The FaeA-like protein from Serratia fonticola poses a mixed chemical problem: its largely helical site sets tyrosine rings and greasy side chains among positively charged lysines and arginines. A binder has to accommodate both kinds of surface at once.

Target: MKYKKHNAACDKVLTALQVLSRVDCPLGTLPPQDKWPKTRDIADYCDTNIYVSRYYLMKLVKKKKAHVSSVPDQKSLRWCIATPT

Starting design, a 94-residue minibinder: HAEEERRRRLLRMLERLYRAYQRIRRRAGAAEGEDEQEELFERLARRRFSPGELRAMLRFLRSQGEYYFDHHPDLAEFMGAFMVFMAELREEAQ

Co-folded model of the target and the binder:
């Protein structure tokens, strides 16, 4: 099987991240990490569960299309779009 | 006790599948793409387990709730990969 249908699901997660990451920031900067959407926020937007959302979010991070937060106290992971305009 | 034995069997099957997932991830680390890793995992899971067994394992994982999501990153990664695979199986079976 050369192609998998989950690419559409990954694009849906990317769209959710783009929408939920919209904050006013100076060019070339990222919002503070406490403003980044949580995995649950992405899952709710996509009408899916947090494990599947985390799977696709990590895939986007590996493709350098998203950033994942640093979580020093094991708080919920947060995510941000990697290509701010 | 019959239900307890079934539960123990499911846990053993899940552990074997999780270890197989970890071996694929470790082996492919820097060298292989994610699509190849996913194909190997799916092929191994289909070869080792029936669709009924895979559905039972999924049902068990769903019953564990969300507690382990932030505290067990390797397990969360596996659970996500397994759930995505199971969604694809459901689409194929109709």

Every structure and binding effect described here comes from computation, not experiment. Mutations are always in the binder, and the contact partners named for them belong to the target.

## Candidate 1

Keep, cut or indifferent: D35E with E88D? The binder's Asp35 forms a salt bridge with the target's Lys59, and its Glu88 hydrogen-bonds to His6.

Prediction: Keep; binding improves, and this becomes the best design so far. Glu35 trades Lys59 for packing against Tyr3. Asp88 retains the hydrogen bond, packs against His6 and pairs with Lys5. The shorter acid may fit this basic patch better, though either mutation could be responsible.

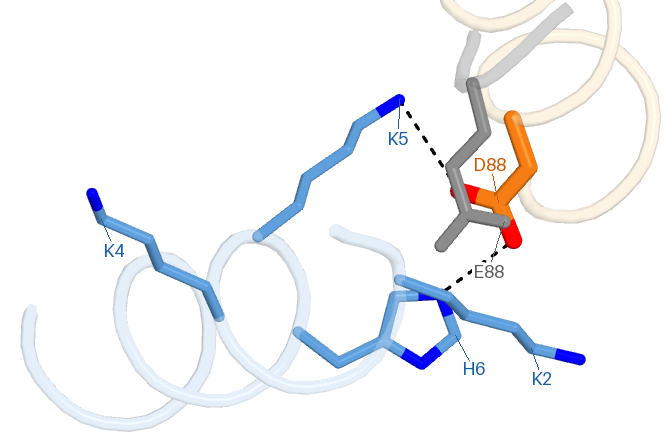
E88D beside the target's Lys2, Lys5 and His6, with the old side chain gray, the new one orange and target residues blue. Only one of the repeated predictions is pictured each time, with dashes for its possible hydrogen bonds; the text follows the consensus of the predictions, so the two can differ.

## Candidate 2

What is the binding outcome of E38N with A76K? Glu38 packs against and hydrogen-bonds to Tyr55 while pairing with Lys59; Ala76 rests on Tyr51.

Prediction: A reduction. Asn38 keeps only the hydrogen bond. Lys76 reaches Tyr51 and Arg54, while the binder's Phe69 loses much of its packing. Placing lysine beside arginine may be unfavorable.

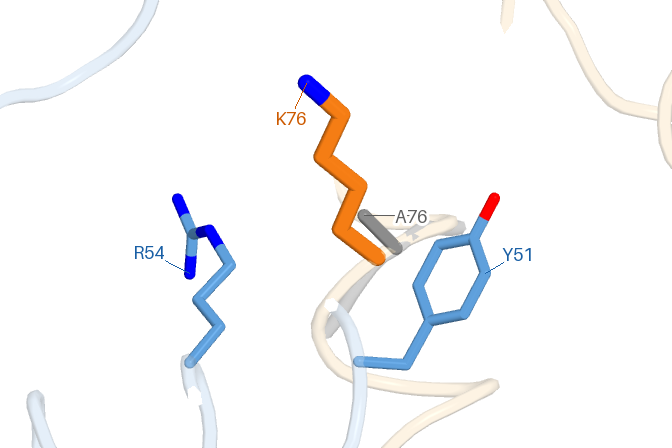
A76K with the target's Tyr51 and Arg54.

## Candidate 3

Would A30P with A76L hurt binding? Ala30, in a loop, has no lasting partner; Ala76, in helix 4, lies against Tyr51.

Prediction: Yes, badly. Pro30 stays clear of the target. Leu76 contacts Tyr51 and Arg54, and the binder's Phe69 again loses packing. Bulk at 76 may displace the loop carrying Phe69, although proline could also strain the binder.

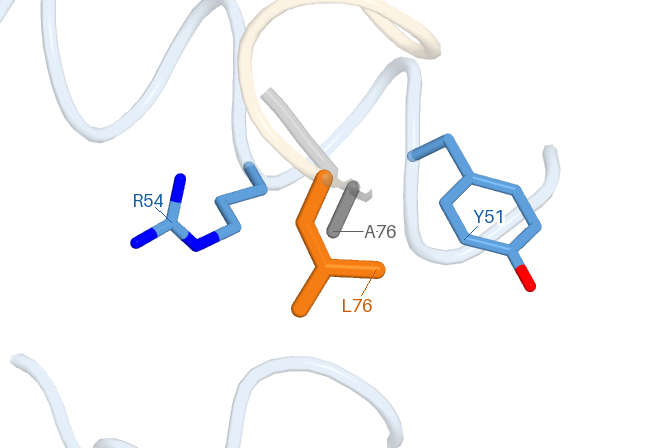
A76L with the target's Tyr51 and Arg54.

## Candidate 4

Would E38Q, F69Q and E91A strengthen the grip? Glu38 engages Tyr55 and Lys59, Phe69 packs against Thr39, Ile50, Tyr51 and Arg54, and Glu91 leans on Lys5.

Prediction: No, binding stays roughly level, and the mutations are not retained. Gln38 still packs against Tyr55, while Ala91 only grazes Lys5. Gln69 hydrogen-bonds to Thr39, packs against Ile50 and Tyr51, and preserves a backbone hydrogen bond to Tyr51. Polar contacts may compensate for the missing ring.

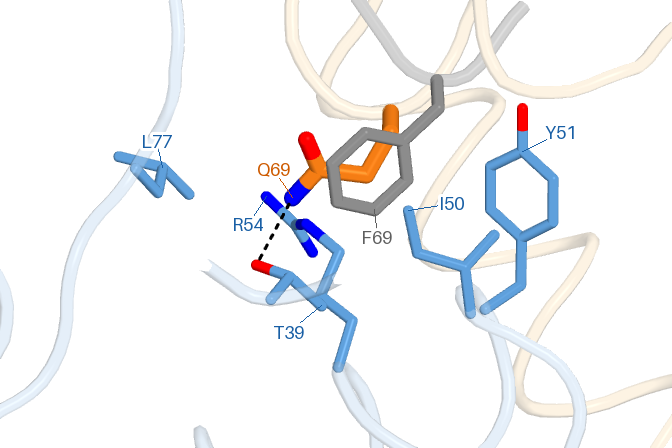
F69Q among the target's Thr39, Ile50, Tyr51 and Arg54.

## Candidate 5

How does E66Q with D88N compare with the best design so far? Glu66 pairs with Arg40 and packs against Ile50; Asp88 engages Lys5 and His6.

Prediction: It probably underperforms. Gln66 stays on Ile50 but offers Arg40 only a hydrogen bond, and Asn88 scarcely reaches His6. These amides preserve shape while removing charge, so the lost salt bridges are a likely cause.

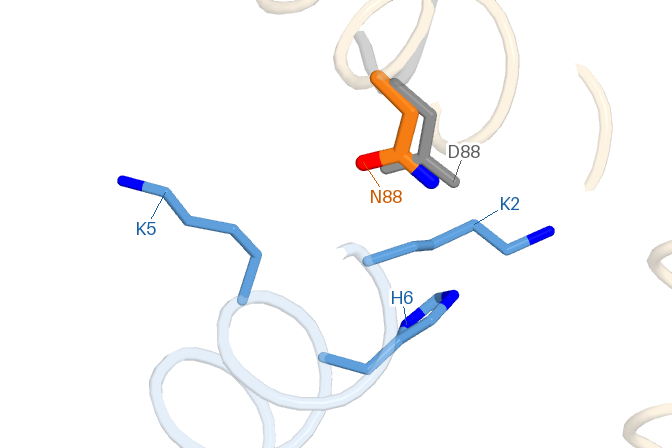
D88N near the target's Lys2, Lys5 and His6.

## Candidate 6

What is your call on E38D, E39T and V84L? Glu38 engages Tyr55 and Lys59, Glu39 brushes Lys2 and Tyr3, and Val84 nestles among His6, Val52, Tyr55 and Tyr56.

Prediction: Cut; binding worsens sharply. No reliable bound arrangement emerges, so new contacts cannot be read. Leucine may overfill the space around position 84, but the other mutations could share the blame.

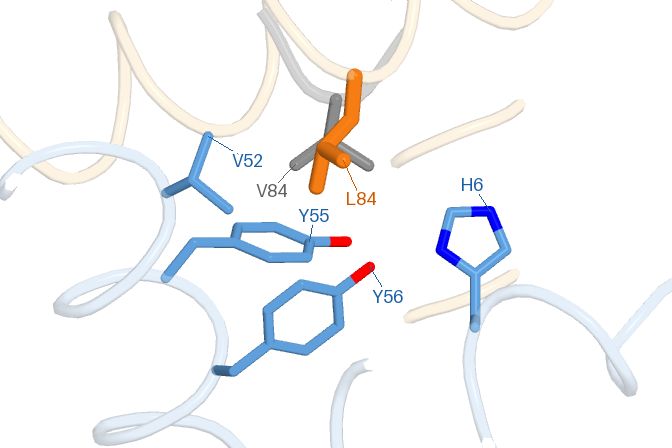
V84L amid the target's His6, Val52, Tyr55 and Tyr56.

## Candidate 7

What happens to binding with A81M and A87G? Ala81 sits against Tyr55, and Ala87 lightly touches Lys5.

Prediction: A large reduction. Met81 still meets Tyr55, Gly87 has no stable partner, and the binder's Asp88 loses His6. A long methionine might push helix 4 away, or flexible glycine might destabilize it.

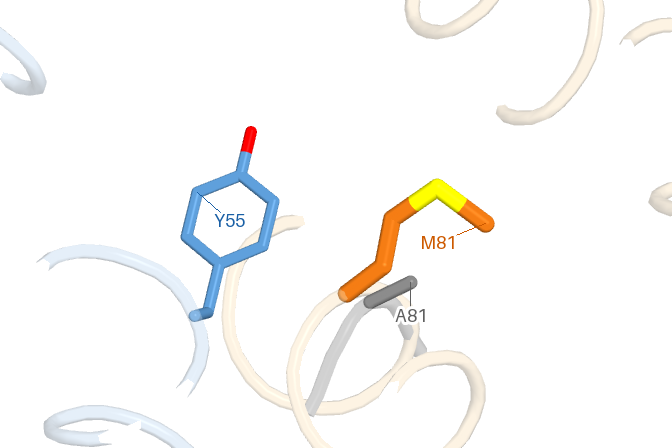
A81M against the target's Tyr55.

## Candidate 8

Would E34V with A81T harm the interaction? Glu34, in helix 2, lies along Lys62; Ala81 contacts Tyr55.

Prediction: Yes, it should hurt. Val34 hardly meets Lys62, Thr81 stays on Tyr55, and the binder's Asp88 stops packing against His6. Removing an acid near lysine may be costly, as may putting a hydroxyl against the ring.

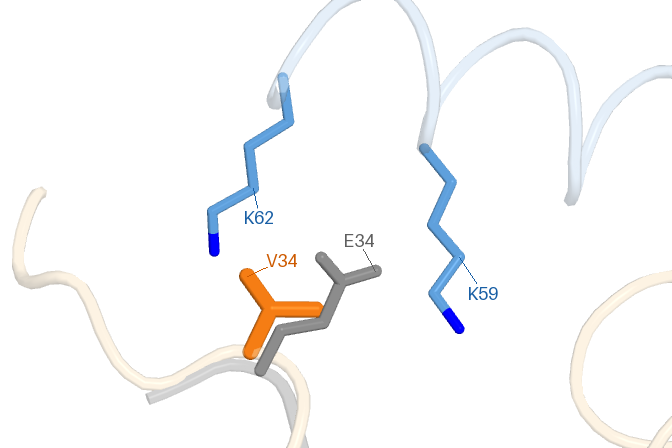
E34V near the target's Lys59 and Lys62.

## Candidate 9

Would E77Q, M79Q and A87F tighten the hold? All lie in helix 4: Glu77 skims Arg54, Met79 packs against Tyr51, and Ala87 grazes Lys5.

Prediction: No, the hold weakens greatly, and the binder cannot be placed with confidence. Glutamine may be a poor substitute for greasy methionine against a ring, though the lost charge and added phenylalanine are also suspects.

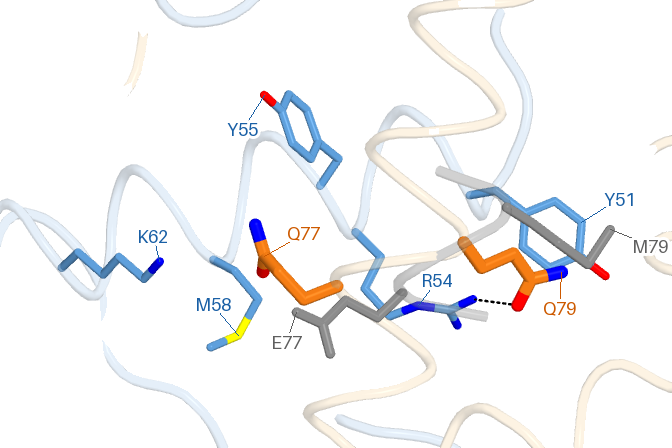
M79Q and E77Q with the target's Tyr51, Arg54 and Tyr55.

## Candidate 10

How does E42D with G80H measure up to the best design so far? Glu42 forms a salt bridge with Lys2; Gly80 makes glancing contact with Tyr51, Val52 and Tyr55.

Prediction: It probably falls far short, with no dependable model of the complex. Glycine may let helix 4 approach too closely for a histidine ring to fit. The shorter Asp42 might also miss Lys2.

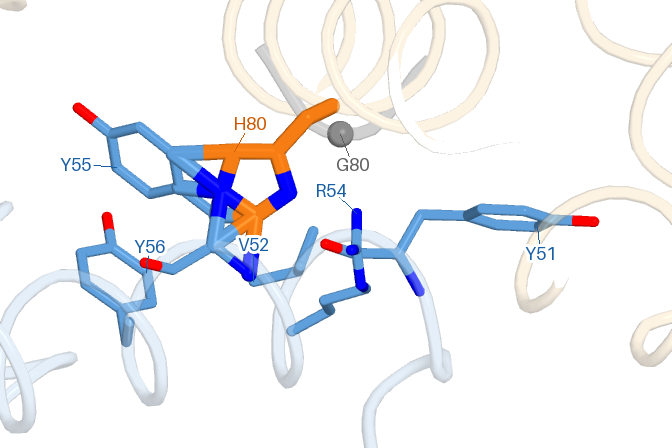
G80H facing the target's Tyr51, Val52 and Tyr55.

## Candidate 11

Keep, cut or indifferent: G65I with V84W? Gly65, in a loop, hydrogen-bonds through its backbone to Tyr51; Val84 contacts His6, Val52, Tyr55 and Tyr56.

Prediction: Cut; binding is much worse, and the binder's placement is uncertain. Tryptophan, like leucine, may be too large at 84, while isoleucine could forbid a loop shape that glycine allows.

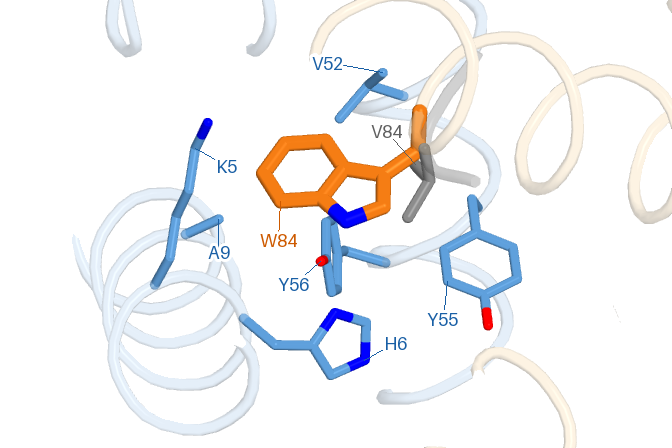
V84W among the target's His6, Val52, Tyr55 and Tyr56.

## Candidate 12

What outcome follows from E34S with A87S? Glu34 rests against Lys62, and Ala87 just reaches Lys5.

Prediction: Reduced binding. Neither serine holds a contact, and the binder's Asp88 loses its salt bridge to Lys5. As with valine at 34, the missing long acid may matter; serine also favors helices less than alanine does.

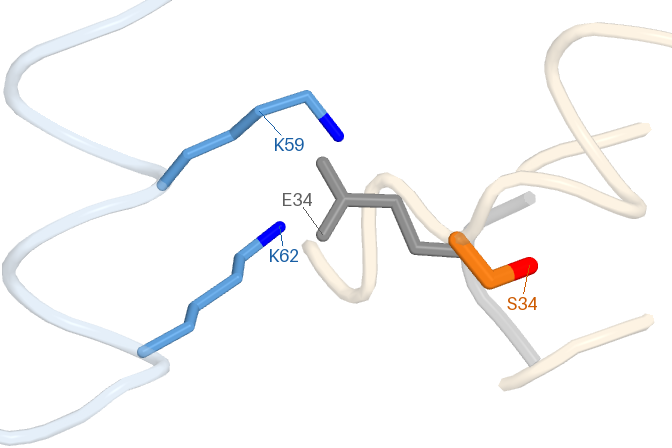
E34S near the target's Lys59 and Lys62.

## Candidate 13

Would E66K with D88Y hurt how the binder sticks? Glu66 engages Arg40 and Ile50, and Asp88 engages Lys5 and His6.

Prediction: Yes, severely. Lys66 leaves both partners and makes a backbone hydrogen bond to Tyr51. Tyr88 packs against Lys5 and His6 and hydrogen-bonds to His6 and Tyr56. These contacts apparently cannot offset the lost salt bridges and a positive charge introduced near Arg40.

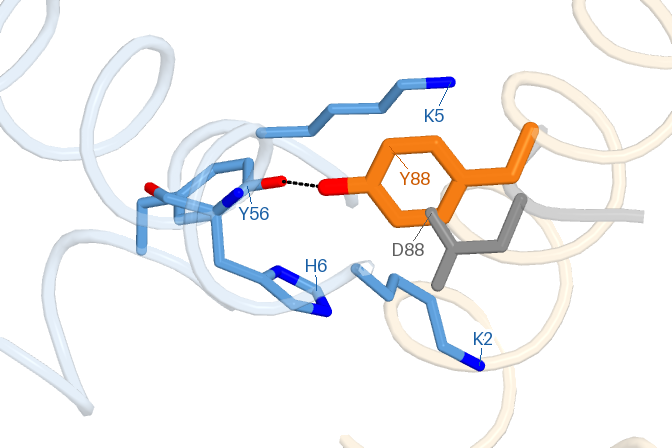
D88Y with the target's Lys5, His6 and Tyr56.

## Candidate 14

Would R62K with M83K strengthen binding? The binder's Arg62, in helix 3, brushes Asn49; its Met83 packs against Tyr51 and Val52.

Prediction: No, binding weakens considerably. The binder's new Lys62 has no lasting contact, and its Asp88 parts from Lys5. Lys83 keeps methionine's partners, but probably pays for bringing a charge onto a hydrophobic surface.

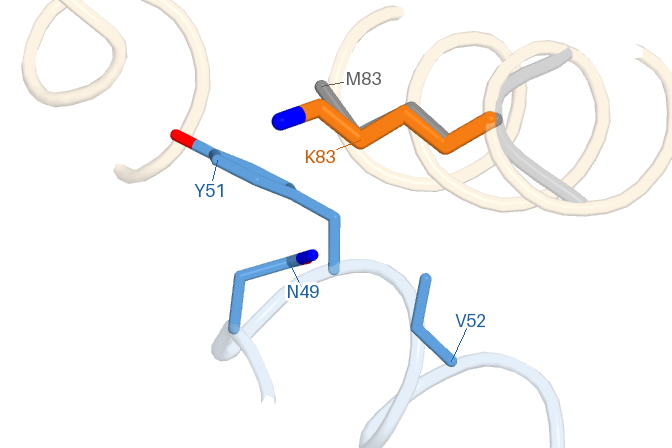
M83K beside the target's Asn49, Tyr51 and Val52.

## Candidate 15

How does E39S with A81D fare against the best design so far? Glu39 lightly contacts Lys2 and Tyr3; Ala81 packs against Tyr55.

Prediction: It probably does far worse, and no trustworthy bound structure results. Pressing aspartate against an aromatic ring may strip water from its charge without compensation, though Ser39 could contribute.

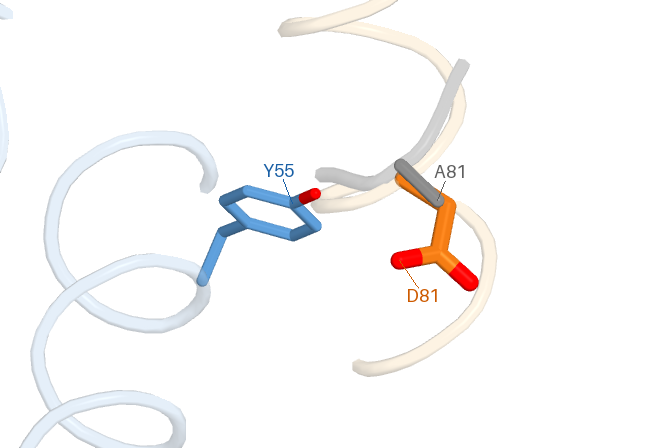
A81D next to the target's Tyr55.

## Candidate 16

What is your call on L44E, L61V and A81V? Leu44, in helix 2, and Leu61, in helix 3, have no steady target partners; Ala81 rests on Tyr55.

Prediction: Keep; binding improves, making this the best design so far. Glu44 and Val61 make no lasting contact, while Val81 packs against Tyr55. The binder's loop shifts its hold: Tyr67 and Asp70 gain Ile50 as Phe69 releases it, and Asp70 adds a backbone hydrogen bond to Tyr51. Compact, nonpolar valine may suit the ring better than methionine, threonine or aspartate, but the other mutations could help indirectly.

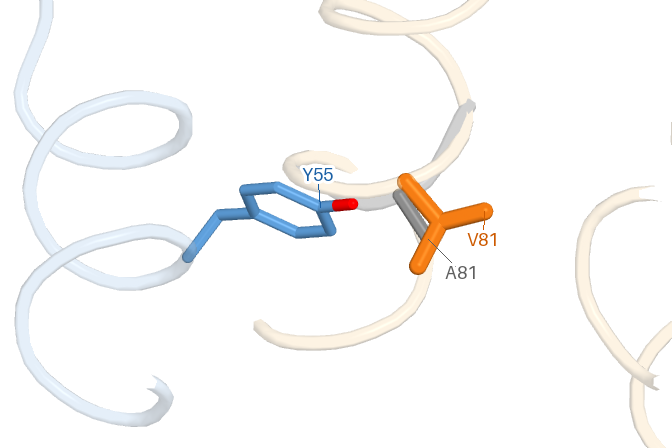
A81V against the target's Tyr55.

## What this target wants

Candidate 16 is the best design overall. It carries D35E, L44E, L61V, A81V and E88D, and is predicted to bind far better than the starting design.

Final design: HAEEERRRRLLRMLERLYRAYQRIRRRAGAAEGEEEQEELFEREARRRFSPGELRAMLRFVRSQGEYYFDHHPDLAEFMGVFMVFMADLREEAQ

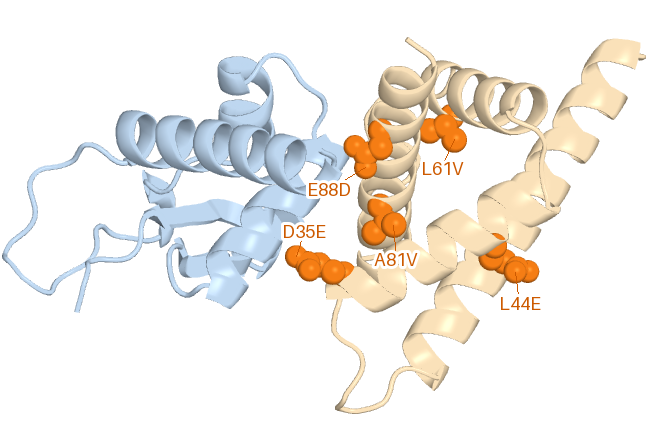
The whole final complex, with the target pale blue, the binder pale orange and side chains that differ from the start as orange spheres.

Because mutations always arrive in groups, each position's preference is an inference. The predictions favor a close-fitting, nonpolar helix 4 over the target's Tyr51, Val52, Tyr55 and Tyr56. On the binder, that means small Ala76 and Gly80, greasy Met79 and Met83, and compact valines at 81 and 84.

Around this core they favor acids: the binder's Glu34 by the target's Lys62, Glu42 by Lys2, Glu66 by Arg40, and Asp88 by His6 and the nearby lysines. The binder's loop at 66 to 70 covers the target's Ile50 and Tyr51, partly through backbone hydrogen bonds, and seems able to do without a ring at 69.

The predictions disfavor enlarging binder positions 76, 80 or 84, placing a long or polar side chain at 81, putting a charge at 83, and neutralizing or reversing the acids at 34, 66 and 88.